# Fitting a nanobody to CutA

How do you grip a surface where acidic side chains, arginines and aromatic rings lie side by side? Burying a charge is costly without a partner, a ring needs something to lie against, and exposed backbone needs hydrogen bonds. That is the problem posed by this patch of strands and loops on the bacterial divalent-cation tolerance protein CutA.

Here is the target: MTEMLVVFTTFAREEDAARVVRTLVEERLAACGNLLPGARSLYRWQGAVADEREVVAILKTRKQDWSALLSRLHELHPYDTPECIAVRVAAGAPKYLAWLEQSLEPDPS

And here is our starting nanobody: EVQLVESGGGLVQPGGSLTLSCAASGFTVNDYRMAWYRQAPGKKRELVAGISISDGTIYMDSVKGRFTISRDNAKNSVYLQMNSLRAEDTAVYYCAATRISRAQDESDWKYWGQGTLVTVSS

Every structure and binding outcome here is computed, with no experiment behind it. Numbering runs sequentially along each chain, without an antibody scheme. Swaps are always in the binder, and each mutant is compared with the best design so far, the parent.

## Around the target's arginines and glutamates

We begin with aspartate 31 to phenylalanine in CDR1 and serine 54 to arginine in CDR2. Asp31 forms a salt bridge with target Arg13, while Ser54 rests on target Arg53 and hydrogen-bonds to its backbone. In silico, the pair should lower affinity. No reliable pose emerges, but removing an acid and adding a base near arginines plausibly makes a poor electrostatic match.

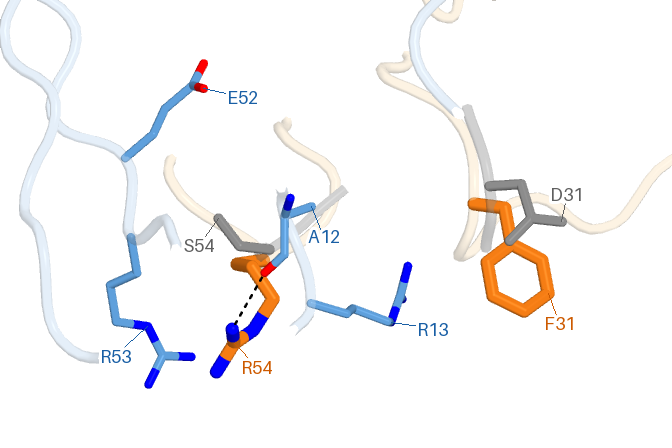
Aspartate 31 to phenylalanine and serine 54 to arginine, with old side chains gray, new ones orange, and target residues, including Arg13 and Arg53, blue. Here and below, any dashes link polar atoms that lie close in one sampled model; the discussion ignores those that don't recur across predictions.

Next come glycine 56 to serine in CDR2 and serine 101 to arginine in CDR3. Gly56 grazes target Asp51, and Ser101 lies against target Tyr79. This mutant is predicted to outperform the parent, and replaces it. Ser56 now meets target Glu52 and bonds to the backbone of target Arg53. Arg101 keeps the tyrosine contact, hydrogen-bonds to target Thr10 and pairs with target Glu54 and Glu83. Meanwhile, binder Arg102 gives up Glu83, and binder Arg33 loses its bond to target Tyr43. Either swap could be responsible for the gain.

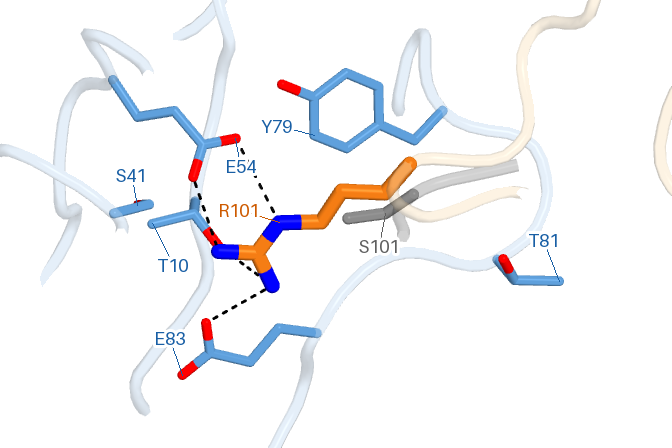
Serine 101 to arginine, with target Thr10, Glu54, Tyr79 and Glu83.

## CDR3, CDR1 and the target's aromatic rings

Within CDR3, take arginine 99 to leucine and alanine 103 to histidine. Arg99 lies along target Pro78 and Asp80, bonding to their backbone, and Ala103's backbone bonds to target Trp45. The swaps appear to impair predicted binding severely. With no trustworthy pose, we can only suspect lost polar contacts at 99 or crowding at 103.

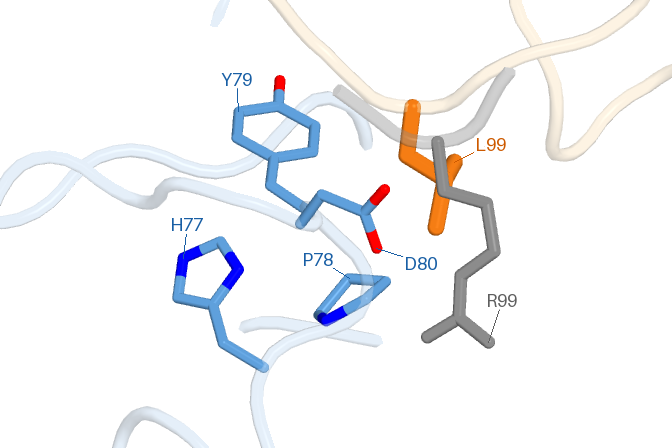
Arginine 99 to leucine, beside target Pro78, Tyr79 and Asp80.

Now consider arginine 102 to tyrosine alone. Arg102 sits against target Tyr43 and forms a salt bridge with target Glu54. When binding is computed, the swap hurts. The model cannot place this mutant with confidence, but a neutral, rigid ring probably suits this acidic neighborhood less than a flexible cation does.

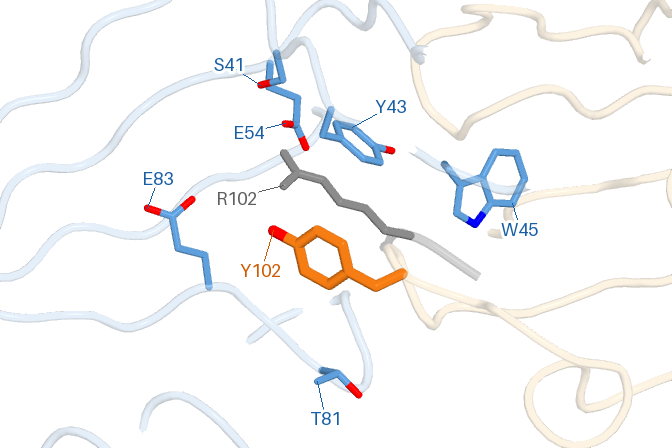
Arginine 102 to tyrosine, near target Tyr43, Glu54 and Glu83.

What about arginine 33 to leucine, in CDR1, with arginine 99 to tyrosine? Arg33 pairs with target Glu52, and Arg99 holds the target loop at Pro78 and Asp80. In silico, affinity should fall sharply, and no convincing complex forms. Both swaps remove positive charge near target acids, a likely cost that we cannot divide between them.

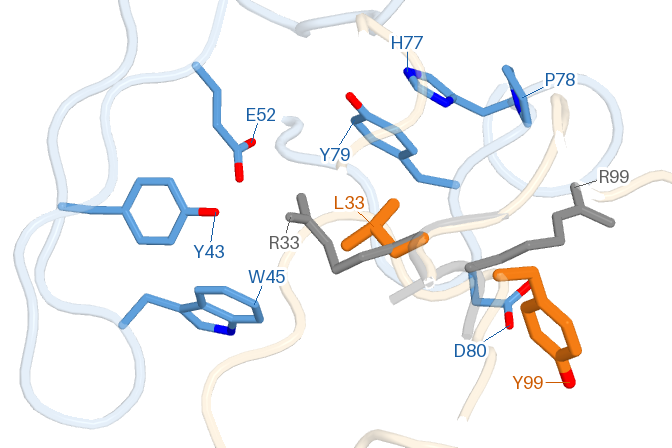
Arginine 33 to leucine and arginine 99 to tyrosine, laid onto the parent's pose near target Glu52, Pro78 and Asp80.

Back in CDR3, we have isoleucine 100 to histidine and tryptophan 109 to valine. Ile100 only brushes target Asp80 and Thr81, whereas Trp109 leans on target Trp45. The mutant is predicted to underperform the parent. Its pose is uncertain, though valine may simply be too small to cover the target's ring.

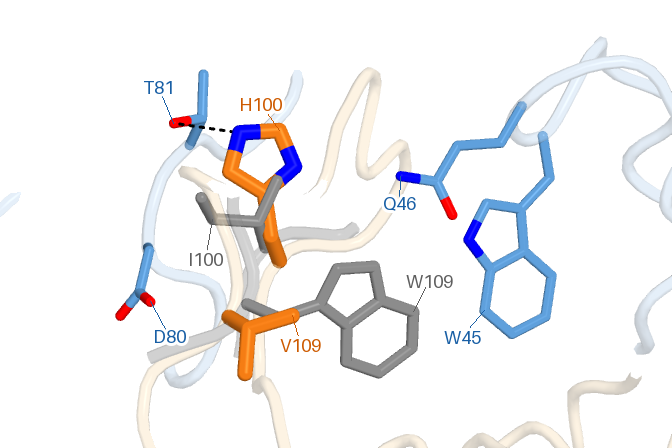
Isoleucine 100 to histidine and tryptophan 109 to valine, with target Trp45, Asp80 and Thr81.

## Along the strand carrying target Glu52

Here we combine asparagine 30 to serine, in CDR1, with serine 56 to glycine. Asn30's backbone bonds to target Arg13, and Ser56 contacts target Glu52 and the backbone of target Arg53. The combination appears to impair modelled binding, leaving no dependable pose. Glycine has no hydroxyl to offer the strand, which suggests that Ser56 is useful, although the swap at 30 may contribute.

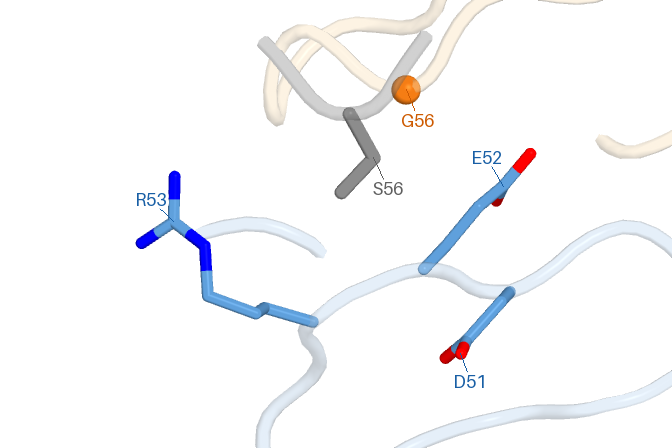
Serine 56 to glycine, beside target Asp51, Glu52 and Arg53.

Now take serine 52 to alanine, in CDR2, and arginine 101 to serine. Ser52 touches target Glu52, while Arg101 engages target Thr10, Tyr79, Glu54 and Glu83. When binding is computed, the pair neither helps nor hurts appreciably, and the parent stays. Ala52 preserves its contact, but Ser101 keeps only Tyr79. The contacts don't explain why losing salt bridges costs so little here.

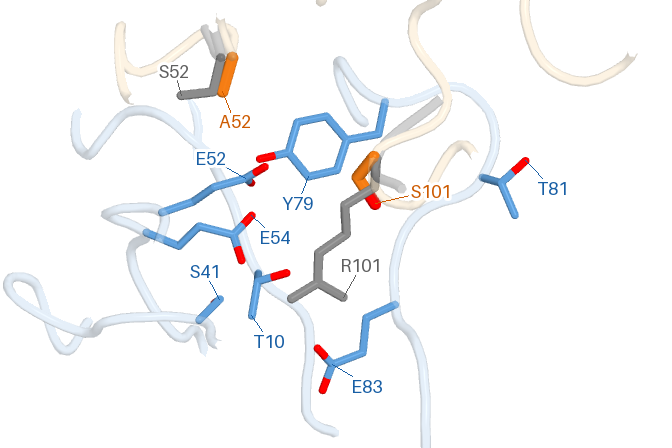
Serine 52 to alanine and arginine 101 to serine, with target Glu52, Glu54, Tyr79 and Glu83.

Our next swap is arginine 33 to lysine, at the salt bridge with target Glu52. In silico, it should lower affinity. There is no reliable structure to inspect, but the charge is unchanged, so the reach or hydrogen-bonding geometry of arginine's flat guanidinium group probably matters.

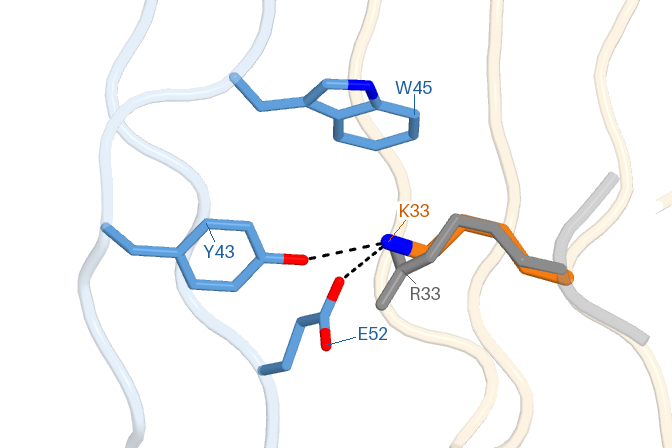
Arginine 33 to lysine, near target Tyr43, Trp45 and Glu52.

Then comes serine 54 to aspartate. Ser54 nestles against target Arg53, with hydrogen bonds involving the backbone of each. The prediction puts this mutant behind the parent, without a settled pose. An acid beside an arginine sounds attractive, yet this spot may need serine's small, neutral hydroxyl more than a complementary charge.

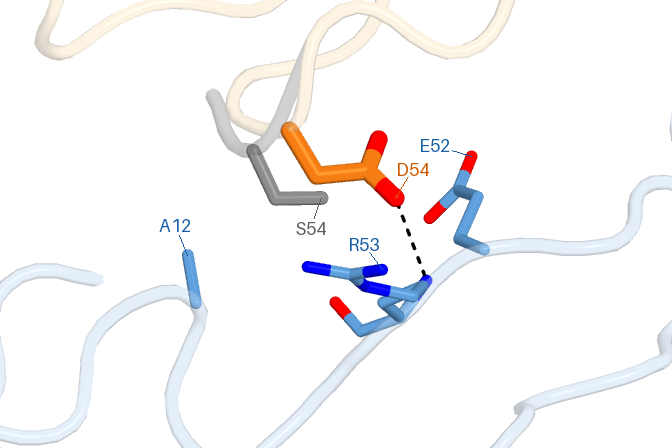
Serine 54 to aspartate, with target Ala12, Glu52 and Arg53.

## The target's loops and Trp45

Consider isoleucine 53 to arginine, in CDR2, with arginine 99 to lysine. Ile53 sits among target Ala12, Arg13 and Tyr79, and Arg99 still holds target Pro78 and Asp80. The pair appears to improve predicted binding, and both swaps carry forward.

The binder's new Arg53 forms a salt bridge with target Asp16 and rests on target Pro78. Its backbone bonds to target Arg13, despite the nearness of their like charges. Lys99 retains just the backbone bond to target Asp80. Perhaps Arg53 takes over at Pro78 while lysine preserves a useful charge, but neither swap is tested alone.

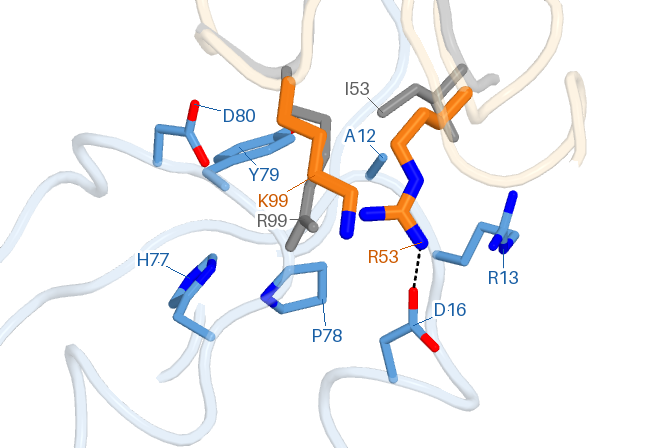
Isoleucine 53 to arginine and arginine 99 to lysine, with target Arg13, Asp16, Pro78 and Asp80.

On this parent, we examine asparagine 30 to serine and arginine 101 to alanine. Asn30 bonds through its backbone to target Arg13, and Arg101 contacts target Thr10, Tyr79, Glu54 and Glu83. When binding is computed, these swaps hurt. Ser30 keeps the backbone bond, while Ala101 touches only Tyr79. Lost salt bridges are a tempting explanation, but serine was tolerated at 101 earlier, so the different parent or the accompanying swap may matter.

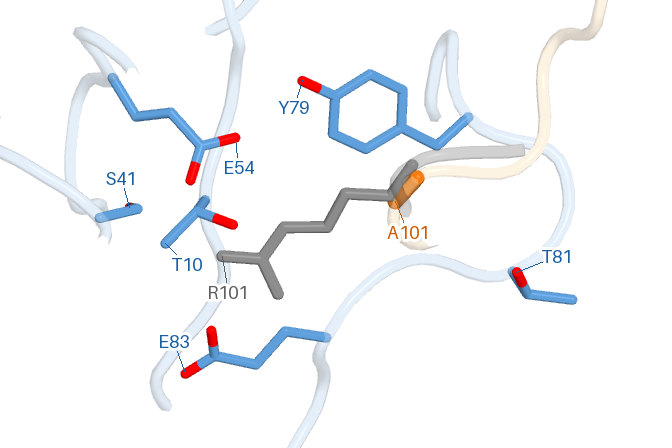
Arginine 101 to alanine, with target Thr10, Glu54, Tyr79 and Glu83.

Now for alanine 103 to proline. In the current parent, this CDR3 alanine hardly reaches target Trp45. In silico, the swap should raise affinity greatly, and the mutant becomes the parent. Pro103 presses against Trp45 and makes a backbone hydrogen bond to it. Binder Arg33 regains its bond to target Tyr43 and binder Arg53 bonds to the backbone of target Pro78, although binder Gln104 releases the backbone of target Arg44. Proline likely gives the tryptophan a compact nonpolar surface while stiffening the loop in a suitable shape.

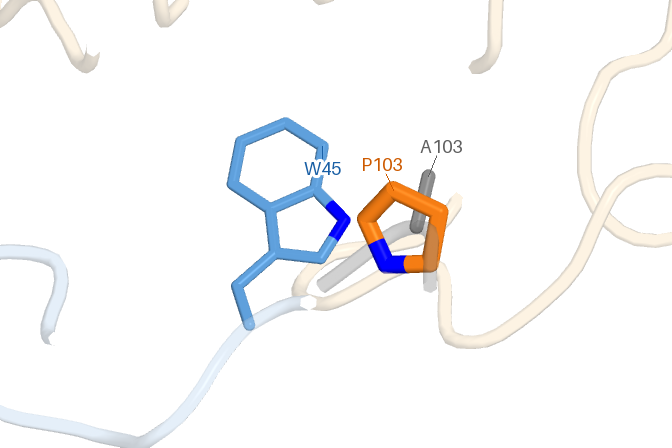
Alanine 103 to proline, beside target Trp45.

## The acidic patch and the CDR2 edge

Next is arginine 101 to tyrosine. Arg101 lies on target Thr10 and Tyr79 and pairs with target Glu54 and Glu83. The mutant is predicted to underperform the parent. Tyr101 touches Tyr79 and Glu83 and hydrogen-bonds to Glu54, which also picks up a salt bridge from binder Arg102. In this parent, a neutral ring seems an incomplete substitute for a cation between the acids.

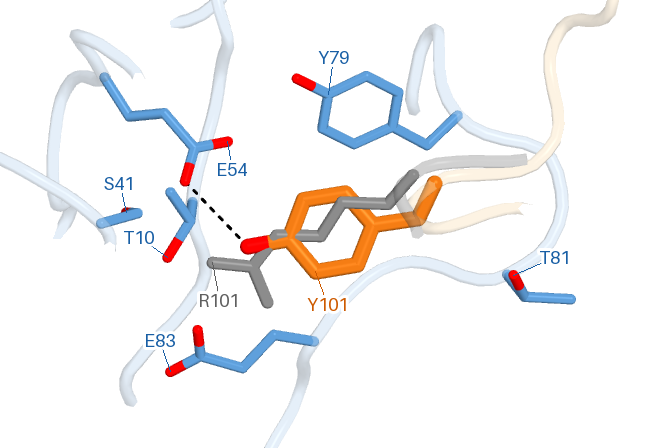
Arginine 101 to tyrosine, with target Glu54, Tyr79 and Glu83.

We then pair arginine 33 to asparagine with arginine 101 to tryptophan. Arg33 engages target Tyr43, Trp45 and Glu52, and Arg101 has the contacts we just saw. These swaps appear to impair modelled binding severely. Asn33 merely skims target Tyr79. Trp101 spreads over target Thr10, Tyr79, Pro82 and Glu83 and bonds to target Glu54, while binder Ser52 and Ser54 bond to Glu52. Apparently these neutral contacts cannot replace what the arginines jointly supply.

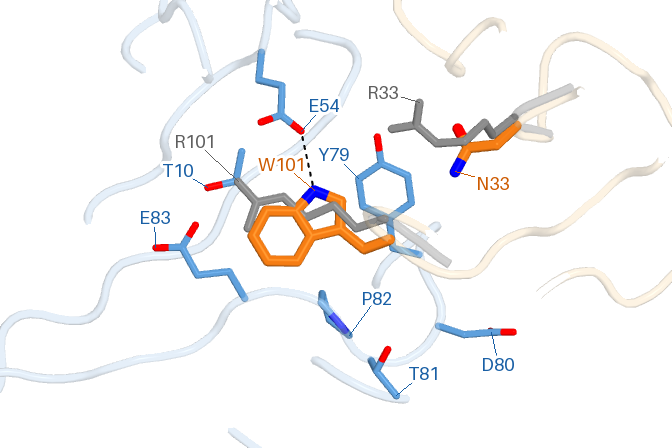
Arginine 33 to asparagine and arginine 101 to tryptophan, with target Thr10, Glu54, Tyr79 and Glu83.

Take serine 54 to arginine, this time alone. Ser54 still rests on target Arg53 and hydrogen-bonds with it. When binding is computed, the swap hurts. Arg54 turns to target Ala12 and bonds to its backbone, while binder Ser56 shifts its bond from target Arg53 to target Asp51. Since aspartate also fared worse, the likely requirement is a small side chain that fits closely against the strand.

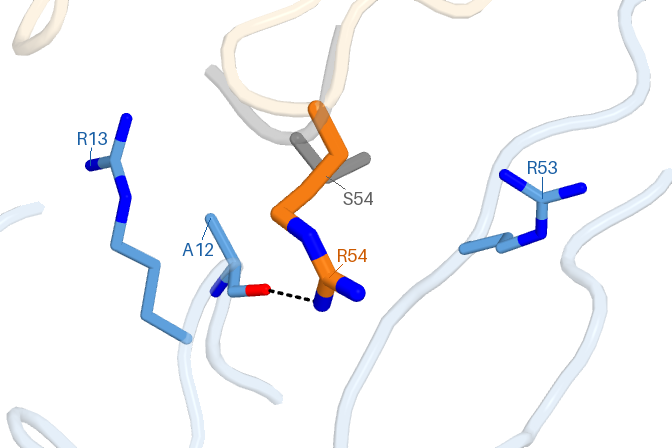
Serine 54 to arginine, with target Ala12, Arg13 and Arg53.

## The whole interface

The best design overall is the Pro103 mutant, which also carries Arg53, Ser56, Lys99 and Arg101: EVQLVESGGGLVQPGGSLTLSCAASGFTVNDYRMAWYRQAPGKKRELVAGISRSDSTIYMDSVKGRFTISRDNAKNSVYLQMNSLRAEDTAVYYCAATKIRRPQDESDWKYWGQGTLVTVSS

Its predicted binding is far better than the starting nanobody's, with moderate confidence in the modelled interface.

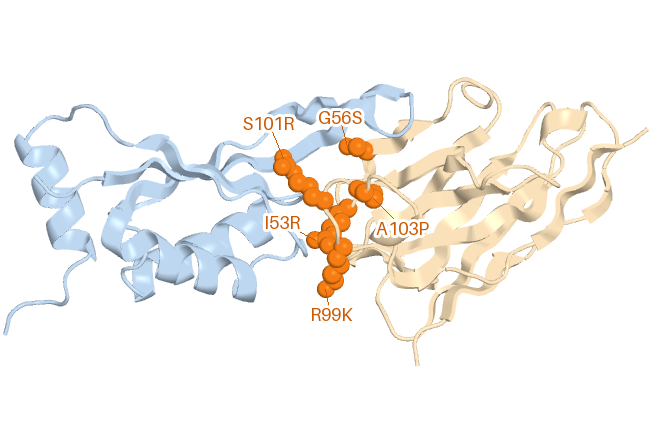
The final complex, with CutA pale blue, the nanobody pale orange, and side chains that differ from the start as orange spheres.

So what does CutA want? Around target Trp45, the predictions favor nonpolar cover from binder Leu47, Ile58, Trp109 and especially Pro103, the one swap that gives a large gain alone. Near the target's glutamates and Tyr43, they favor arginine at binder positions 33 and 102, and less consistently at 101.

Along the backbone of target Arg53, they favor small hydroxyl side chains, binder Ser54 and probably Ser56. At the target's loops, they favor binder Arg53 and Lys99 as a pair, with binder Asn30 holding target Arg13.

The predictions argue against either charge at binder position 54, lysine at 33, and tyrosine at 101 or 102. Paired swaps also caution against removing the charge at 99 or shrinking Trp109. Matching the target's charges seems to help only where the side chain's shape fits as well.